# Side-Chain Replacements in a Minibinder Against a Nuclear Transport Factor 2 Family Protein

The target is a nuclear transport factor 2 family protein from an unclassified Enterococcus.

Target sequence: MKKSEETMVLMAYRNHYRWMIEADIEKLEQSLAPTFFLQHMSGLKQEKAVWLAEIASGGMNYLASHEDWVDTKIEGEKAELVGRNKVEAIIHENQGTWRLQLKMSFEKINGQWIILQAIASMY

Starting design, a minibinder: QDFEEAFKYFKELVDNGIPLNDKTFKIFKDYIKENMPEEDLENLLFEFYIFFNYKKDQQKKKQ

A model of the two together, with the target as the first chain:
């Protein structure tokens, strides 16, 4: 049971990266809480609608990702994940590769692990 | 810690009405390149690109 839930949370994280790269806005929208935000290292909190619009417009264009490390902790219907990926992206016409750490909070809602928020840092 | 101070500085300038254009983009970008550790530059520049364009878009929406 716990192993199965850890696998589901890990898959939610890996699907998040897949859908960012595919720019699958519908899947991303369905995987995020209505109150979702991404907190950047600059202190900027990008709310869900703004973040999705950046991906949809190509302002934030994710090209590839390589997972270096991931860890999960689950307590009931809540989970925390810290993941480290090397991400290739074009950000407002500036291409590069960056070491991205995401700390994600999840809640299981109707059998699905929904992402509540993400906090970005570098590693 | 130095990057937190840089972004606090950029935020203060933006809040005080500095125009967000190619000139200010270059000024902020050059500040990062000149003042941050080389090993961190790529990541900090990505964070800067996100920050600058977000603030620029906010200025457009208020007009």
């Amino acid at each position: 049971m716990k192993k199965s839930e850890e696998t589901m949370v890990l898959m939610a994280y890996r699907n998040h990266y897949r859908w960012m790269i595919e720019a699958d806005i519908e899947k991303l929208e369905q995987s995020l809480a209505p109150t979702f935000f991404l907190q950047h290292m600059s202190g900027l909190k990008q709310e869900k609608a703004v973040w999705l619009a950046e991906i949809a417009s190509g302002g934030m264009n994710y090209l590839a990702s390589h997972e270096d490390w991931v860890d999960t902790k689950i307590e009931g219907e809540k989970a925390e994940l810290v993941g480290r990926n090397k991400v290739e992206a074009i950000i407002h016409e500036n291409q590069g590769t960056w070491r991205l750490q995401l700390k994600m909070s999840f809640e299981k809602i109707n059998g699905q692990w929904i992402i509540l928020q993400a906090i970005a840092s570098m590693y | 810690q130095d990057f937190e101070e840089a972004f606090k500085y950029f935020k203060e300038l933006v809040d005080n009405g500095i125009p967000l254009n190619d000139k200010t983009f270059k000024i902020f970008k050059d500040y990062i390149k000149e003042n941050m550790p080389e090993e961190d530059l790529e990541n900090l520049l990505f964070e800067f690109y996100i920050f600058f364009n977000y603030k620029k878009d906010q200025q457009k929406k208020k007009q």

Every structure and every outcome described here is computed, not measured, and real binding may differ.

1. Entry for E47Q and N53D, both on helix 3 of the binder; relative to the baseline, here the starting design, binding is predicted to deteriorate. In the baseline, E47 lies against the target's M41 and N53 against its H92. The variant is not placed with confidence, so its new contacts cannot be read. Q47 keeps a polar side chain but loses the negative charge, which may matter beside M41, although the two replacements cannot be separated. The baseline stands.

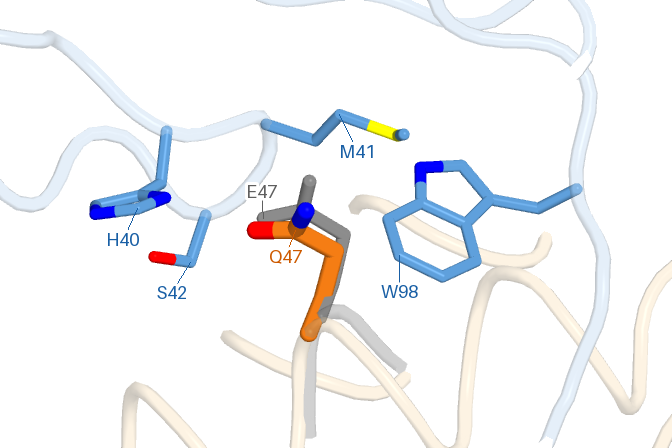
Close-up of E47Q, with the old side chain in gray, the new one in orange and the target's H40, M41, S42 and W98 in blue. Each close-up shows one of several predicted models, with close polar atoms joined by dashes; the description keeps to bonds found in a majority of the models.

2. Binding was evaluated for E47L, which is predicted to hurt binding. The replacement stands alone, at the binder position that rests on the target's M41. L47 brings a greasy side chain of moderate size with neither charge nor hydrogen-bonding groups, and the model gives it no reliable placement. A plausible reading is that this site calls for a charged group more than for extra hydrophobic surface. The baseline is unchanged.

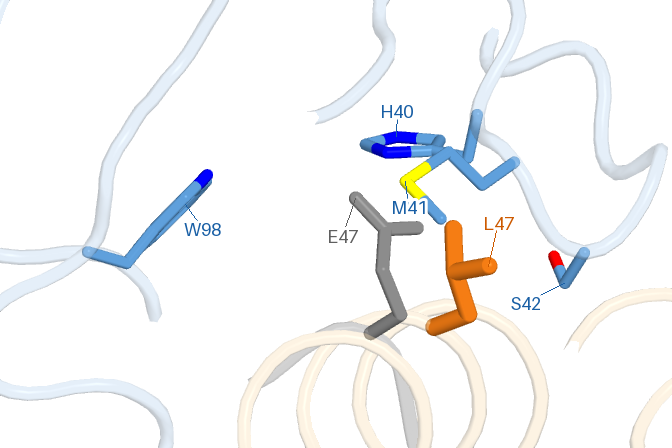
Close-up of E47L, laid onto the earlier design's pose, with the target's H40, M41, S42 and W98.

3. The E42Q and F51L mutations are predicted to compromise affinity for the target. Both residues are on helix 3. In the baseline, the side chain of E42 hydrogen-bonds to the backbone of the target's T97 and also touches that residue, while F51 covers the target's S42. Neither new side chain settles into a dependable position. E42Q removes a charge and F51L an aromatic ring; either loss could contribute, and the pair does not show which one does. Neither is carried forward.

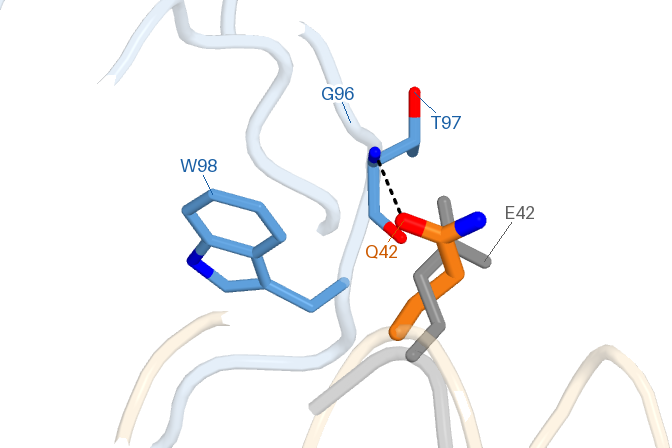
Close-up of E42Q with the target's G96, T97 and W98.

4. Entry for F7L; relative to the baseline, binding is expected to deteriorate. F7 is on helix 1 of the binder, where its ring sits against the target's S42. Leucine is also hydrophobic, but it is smaller and has no ring, and its contacts in this variant are too uncertain to describe. The loss of aromatic surface is the likeliest reason for the result. F7 stays in the baseline.

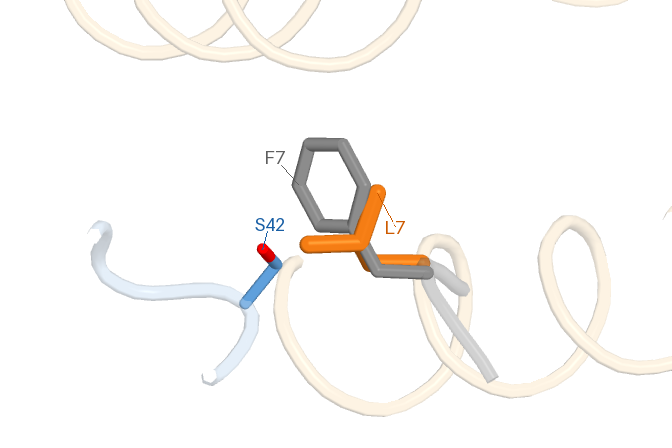
Close-up of F7L with the target's S42.

5. Binding was evaluated for E47M, which is predicted to hurt binding. Methionine is long and flexible, closer to glutamate in reach than leucine is, yet the contact that E47 makes with the target's M41 is not replaced by any contact that can be trusted. Since M47 is uncharged, the missing negative charge is again a reasonable suspect. The baseline keeps E47.

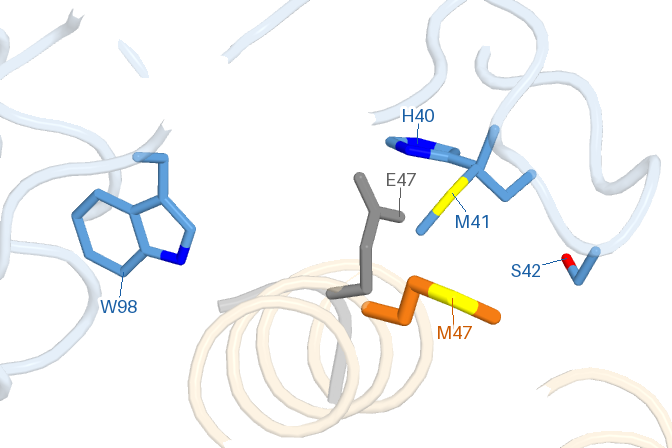
Close-up of E47M with the target's H40, M41, S42 and W98.

6. The E39D and I50L mutations are predicted to compromise affinity for the target. In the baseline, E39 only grazes the target's R99, whereas I50 is buried against the target's H40 and M60. No firm position emerges for either new residue. Leucine has the same size as isoleucine but a different shape, so a poorer fit at I50 is possible; with E39D present as well, that remains unproven. Both replacements are set aside.

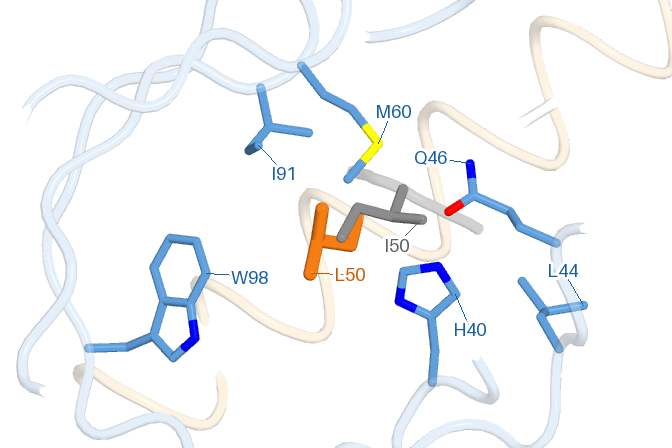
Close-up of I50L with the target's H40, L44, Q46, M60, I91 and W98.

7. Entry for E42R; relative to the baseline, binding is predicted to deteriorate. Here E42 is tested alone. Its side chain hydrogen-bonds to the backbone of the target's T97, and arginine exchanges its negative charge for a positive one on a longer side chain. The model finds no convincing arrangement for R42. The result suggests that this place near T97 does not tolerate the reversed charge. The baseline retains E42.

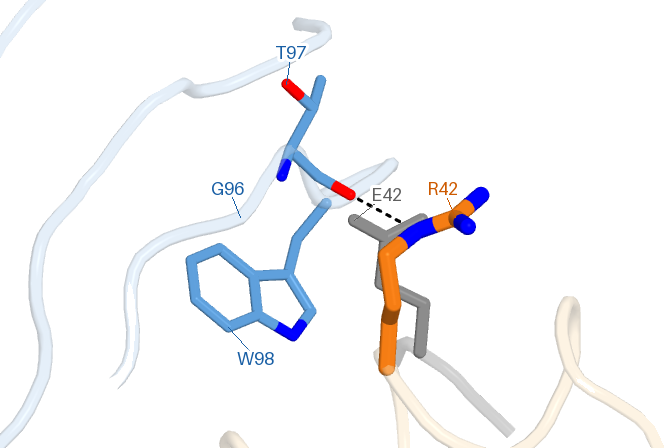
Close-up of E42R with the target's G96, T97 and W98.

8. Binding was evaluated for N53Y, which is predicted to help binding by a large margin. N53 touches the target's H92, and Y53 touches the same residue, now with a much larger aromatic side chain. That added surface beside H92 is the probable source of the gain. Contacts also appear elsewhere: the binder's F3 reaches the target's M122, its E42 reaches G96, and the backbone of its E39 hydrogen-bonds to R99. N53Y is carried forward, and this variant becomes the baseline.

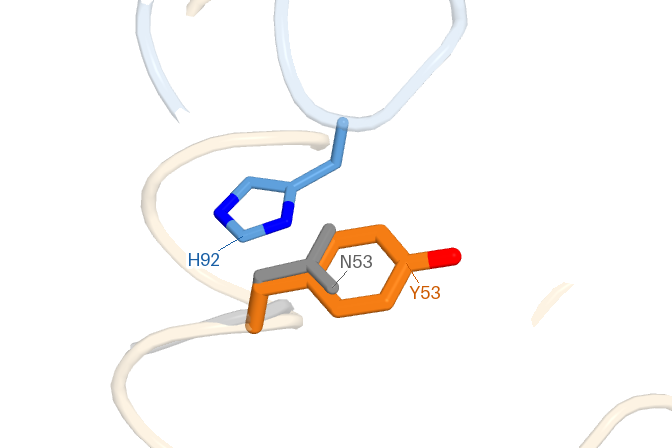
Close-up of N53Y with the target's H92.

9. The E47M mutation, now tried alongside Y53, is predicted to compromise affinity for the target severely. In this baseline, the binder's E47 does more than before: its side chain hydrogen-bonds to the target's H40 and to the backbone of M41, and it still lies against M41. Methionine cannot take over such hydrogen bonds through a charged group, which would account for the loss, though M47 itself is not confidently placed. E47 remains.

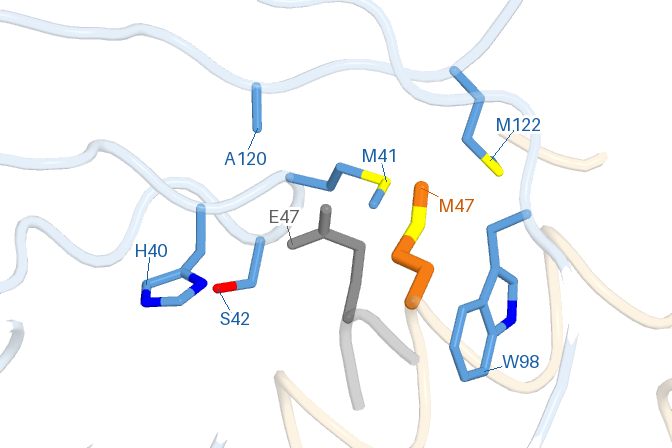
Close-up of E47M with the target's H40, M41, S42, W98, A120 and M122.

10. Entry for L44I; relative to the baseline, binding is predicted to deteriorate. L44 is on helix 3 and touches the target's M122, and I44 keeps that contact. Nearby, the binder's I50 gains a contact with the target's I91, but the hydrogen bond from the backbone of the binder's E39 to R99 disappears. The loss of that bond may outweigh the gain, perhaps because the branched side chain fits slightly differently. L44 is retained.

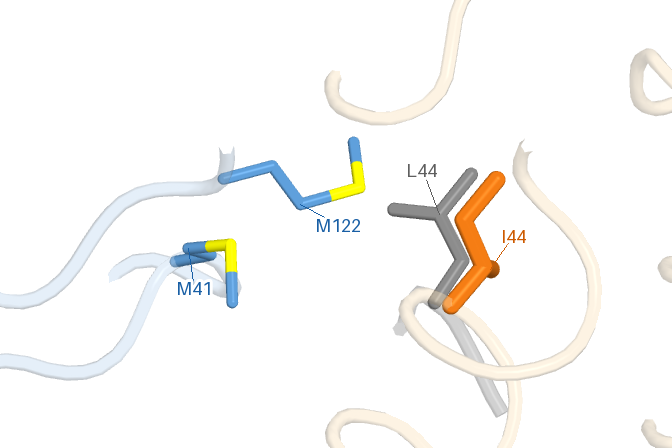
Close-up of L44I with the target's M41 and M122.

11. Binding was evaluated for F46Y and Y49Q, which together are predicted to hurt binding badly. F46 lies across the target's I91, Q95, G96, T97 and W98, and its neighbor Y49 covers I91 and N94. Neither replacement yields a trustworthy set of contacts. F46Y adds a polar hydroxyl to a largely buried side chain, while Y49Q gives up a ring; both are credible faults, and the variant does not divide the blame. The baseline holds.

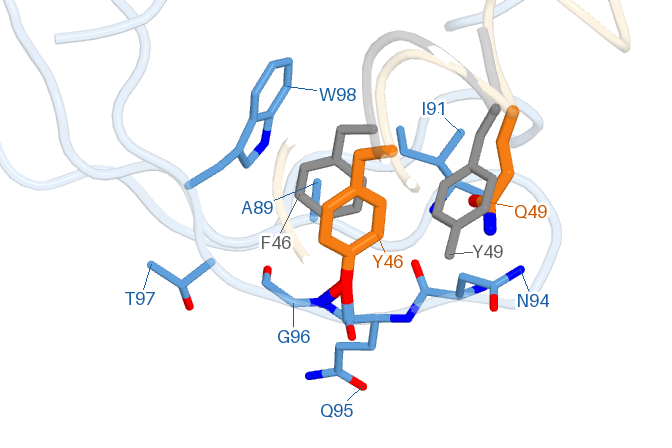
Close-up of F46Y and Y49Q with the target's A89, I91, N94, Q95, G96, T97 and W98.

12. The N43M and F46M mutations are predicted to boost affinity for the target. N43 touches the target's W98, R99 and M122 and hydrogen-bonds through its side chain to the backbone of R99. M43 gives up that bond but adds contact with M41. M46 gives up Q95 and gains A89, while keeping I91, G96, T97 and W98. Elsewhere, the binder's E47 gains a hydrogen bond to W98, although E39, E42 and L44 each lose a contact. More flexible hydrophobic surface may explain the gain, which belongs to the pair. Both replacements enter the baseline.

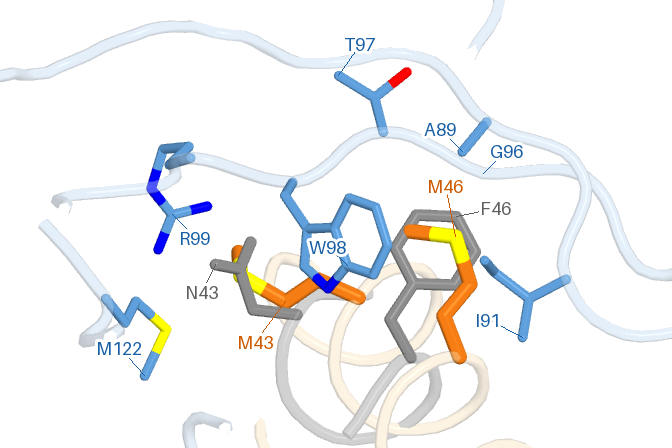
Close-up of F46M and N43M with the target's A89, I91, G96, T97, W98, R99 and M122.

13. Entry for Y49F; relative to the baseline, binding is predicted to deteriorate. Y49 touches the target's N94, and F49 does the same. The only chemical difference is the hydroxyl group, so its polarity presumably has some value here, but the listed contacts do not show how. Y49 stays.

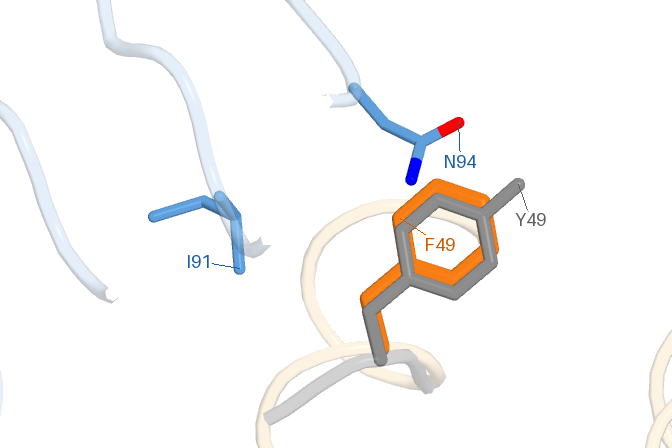
Close-up of Y49F with the target's I91 and N94.

14. Binding was evaluated for F3G and Y53F, which together are predicted to hurt binding strongly. F3, on helix 1, covers the target's M41 and M122; G3 has no side chain with which to do so. F53 still touches H92. The binder's D40 also loses its salt bridge with the target's R99, M43 loses M41, and M46 loses T97. Losing the bulk of F3 is the more visible damage, but a cost from Y53F cannot be excluded. Neither replacement is kept.

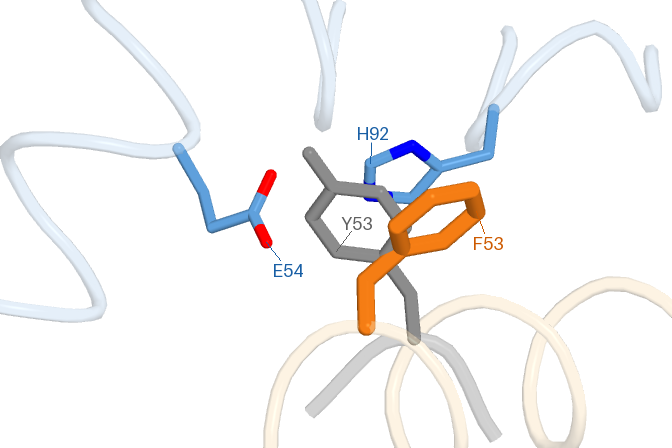
Close-up of Y53F with the target's E54 and H92.

15. The F7T and Y49H mutations are predicted to compromise affinity for the target greatly. In the baseline, F7 sits on the target's S42 and Y49 on N94. Both replacements are smaller, and neither is modelled in a clear position. T7 is also more polar and has no ring, so helix 1 probably loses hydrophobic cover, but the share due to Y49H is unknown. The baseline continues with F7 and Y49.

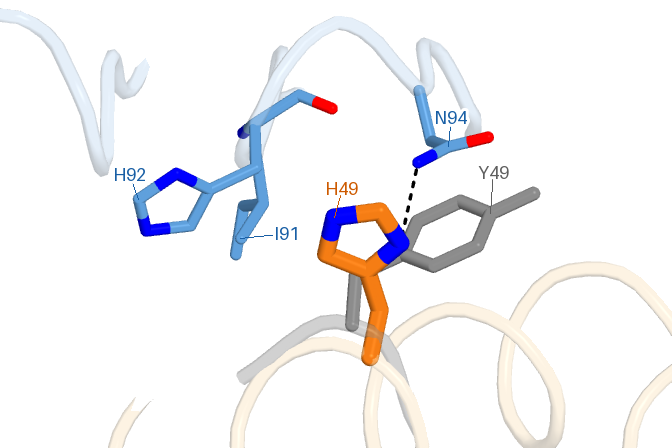
Close-up of Y49H with the target's I91, H92 and N94.

16. Entry for M46L and K55Y; relative to the baseline, binding is predicted to improve. L46 keeps the contacts of M46 with the target's I91, G96, T97 and W98 and gives up only A89. K55 scarcely meets the target's L44, whereas Y55 rests firmly on it. The binder's E47 also gains a hydrogen bond to the backbone of S42, while M43 loses M41. The new aromatic surface at Y55 is a likely contributor, though the two replacements are not separated. Both join the baseline.

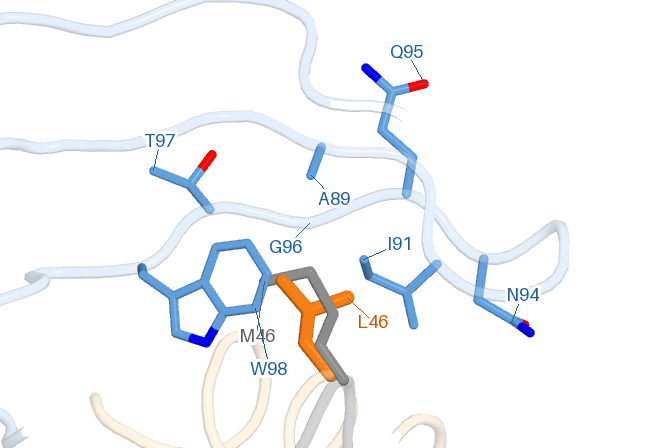
Close-up of M46L with the target's A89, I91, N94, Q95, G96, T97 and W98.

17. Binding was evaluated for F7L, which is predicted to hurt binding by a wide margin. L7 still touches the target's S42, as F7 does. Farther away, the binder's F3 loses M122, and E47 loses its hydrogen bond to the backbone of S42. The smaller, ringless side chain may support its surroundings less well. F7 is retained.

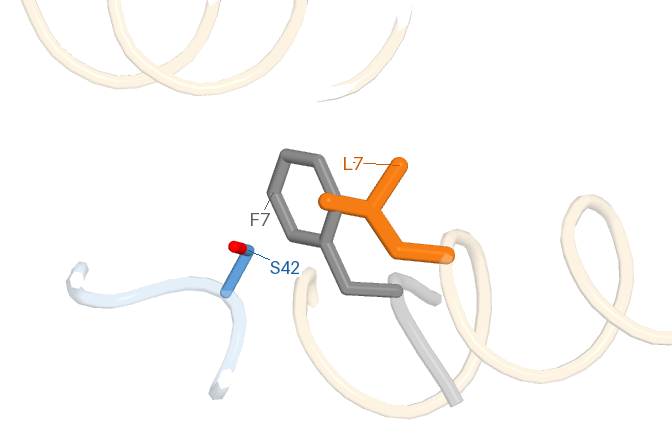
Close-up of F7L with the target's S42.

18. The D40S and E47Y mutations are predicted to compromise affinity for the target heavily. D40 forms a salt bridge with the target's R99 and touches M122. E47 hydrogen-bonds to W98 and to the backbones of M41 and S42. Both replacements remove a negative charge, and neither new side chain is located with confidence. Lost charge is the simplest explanation, whichever position matters more. The baseline is kept.

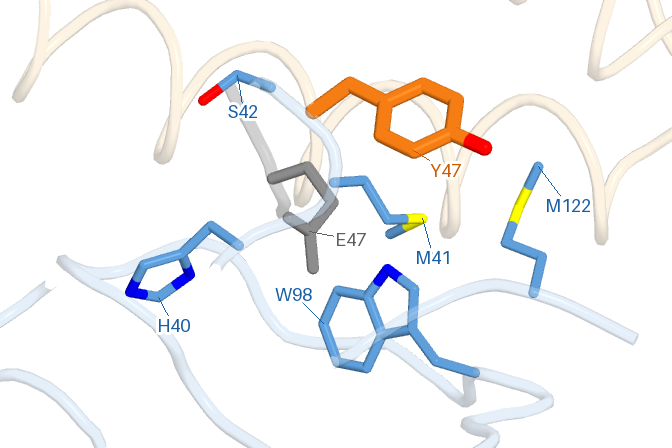
Close-up of E47Y with the target's H40, M41, S42, W98 and M122.

19. Entry for F7M and Y53I; relative to the baseline, binding is predicted to deteriorate. M7 still meets the target's S42, and I53 still meets H92. The binder's F3 exchanges M122 for S42, L46 exchanges T97 for N94, and E47 loses its bond to the backbone of S42. Both replacements remove an aromatic ring, a shared and plausible weakness that cannot be assigned to one site. The baseline remains as it was.

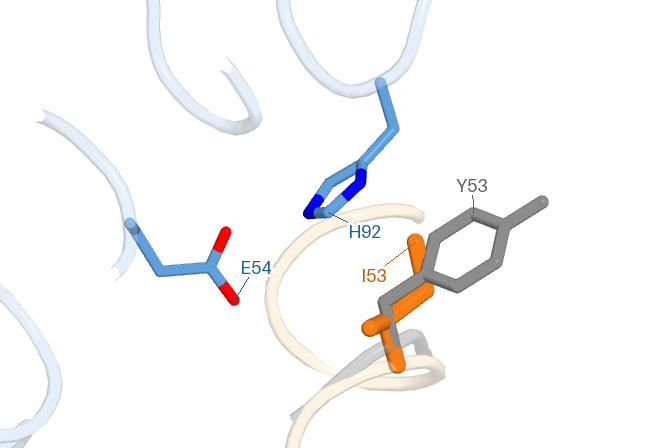
Close-up of Y53I with the target's E54 and H92.

The best design overall is therefore the variant of paragraph 16, which carries N43M, F46L, N53Y and K55Y relative to the starting design and is predicted to bind far better than it.

Best design: QDFEEAFKYFKELVDNGIPLNDKTFKIFKDYIKENMPEEDLEMLLLEFYIFFYYYKDQQKKKQ

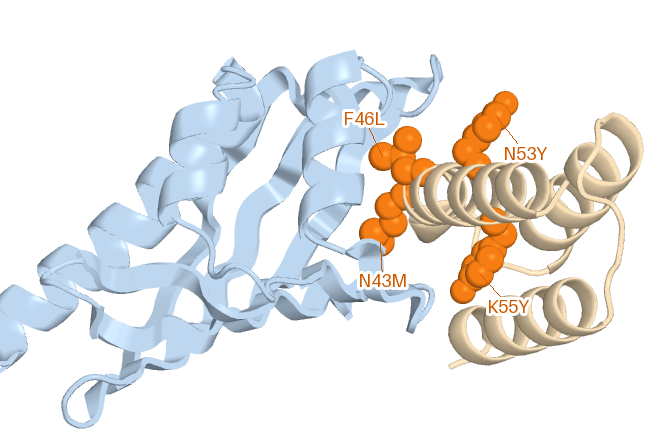
The whole final complex, with the target in pale blue, the binder in pale orange and the side chains that differ from the start as orange spheres.

Taken together, the predictions favor a binder whose helix 3 carries most of the interface and whose helix 1 adds aromatic cover. At position 47 they favor glutamate, facing the target's M41, S42 and W98: leucine and methionine fail there alone, and glutamine and tyrosine fail in company. Position 42 also favors glutamate, near T97, where arginine fails alone. D40, opposite R99, appears worth keeping, though it is tested only together with E47Y.

Position 53 favors a large aromatic side chain against H92. Tyrosine is the clearest single gain, while phenylalanine and isoleucine are tried only beside other replacements. Position 46 favors an uncharged, nonpolar side chain against I91, G96, T97 and W98; methionine and then leucine appear in improved variants, each with a partner. M43 and Y55 arrive in those same pairs, so their separate worth is open.

On helix 1, position 7 favors phenylalanine over leucine, and F3 seems useful against M41 and M122. Tyrosine at 49 and leucine at 44 are preferred to their closest relatives, phenylalanine and isoleucine. The predictions advise against removing negative charge at 47 or reversing it at 42, and against trimming the ring at 7. They also caution that a retained contact does not guarantee retained binding.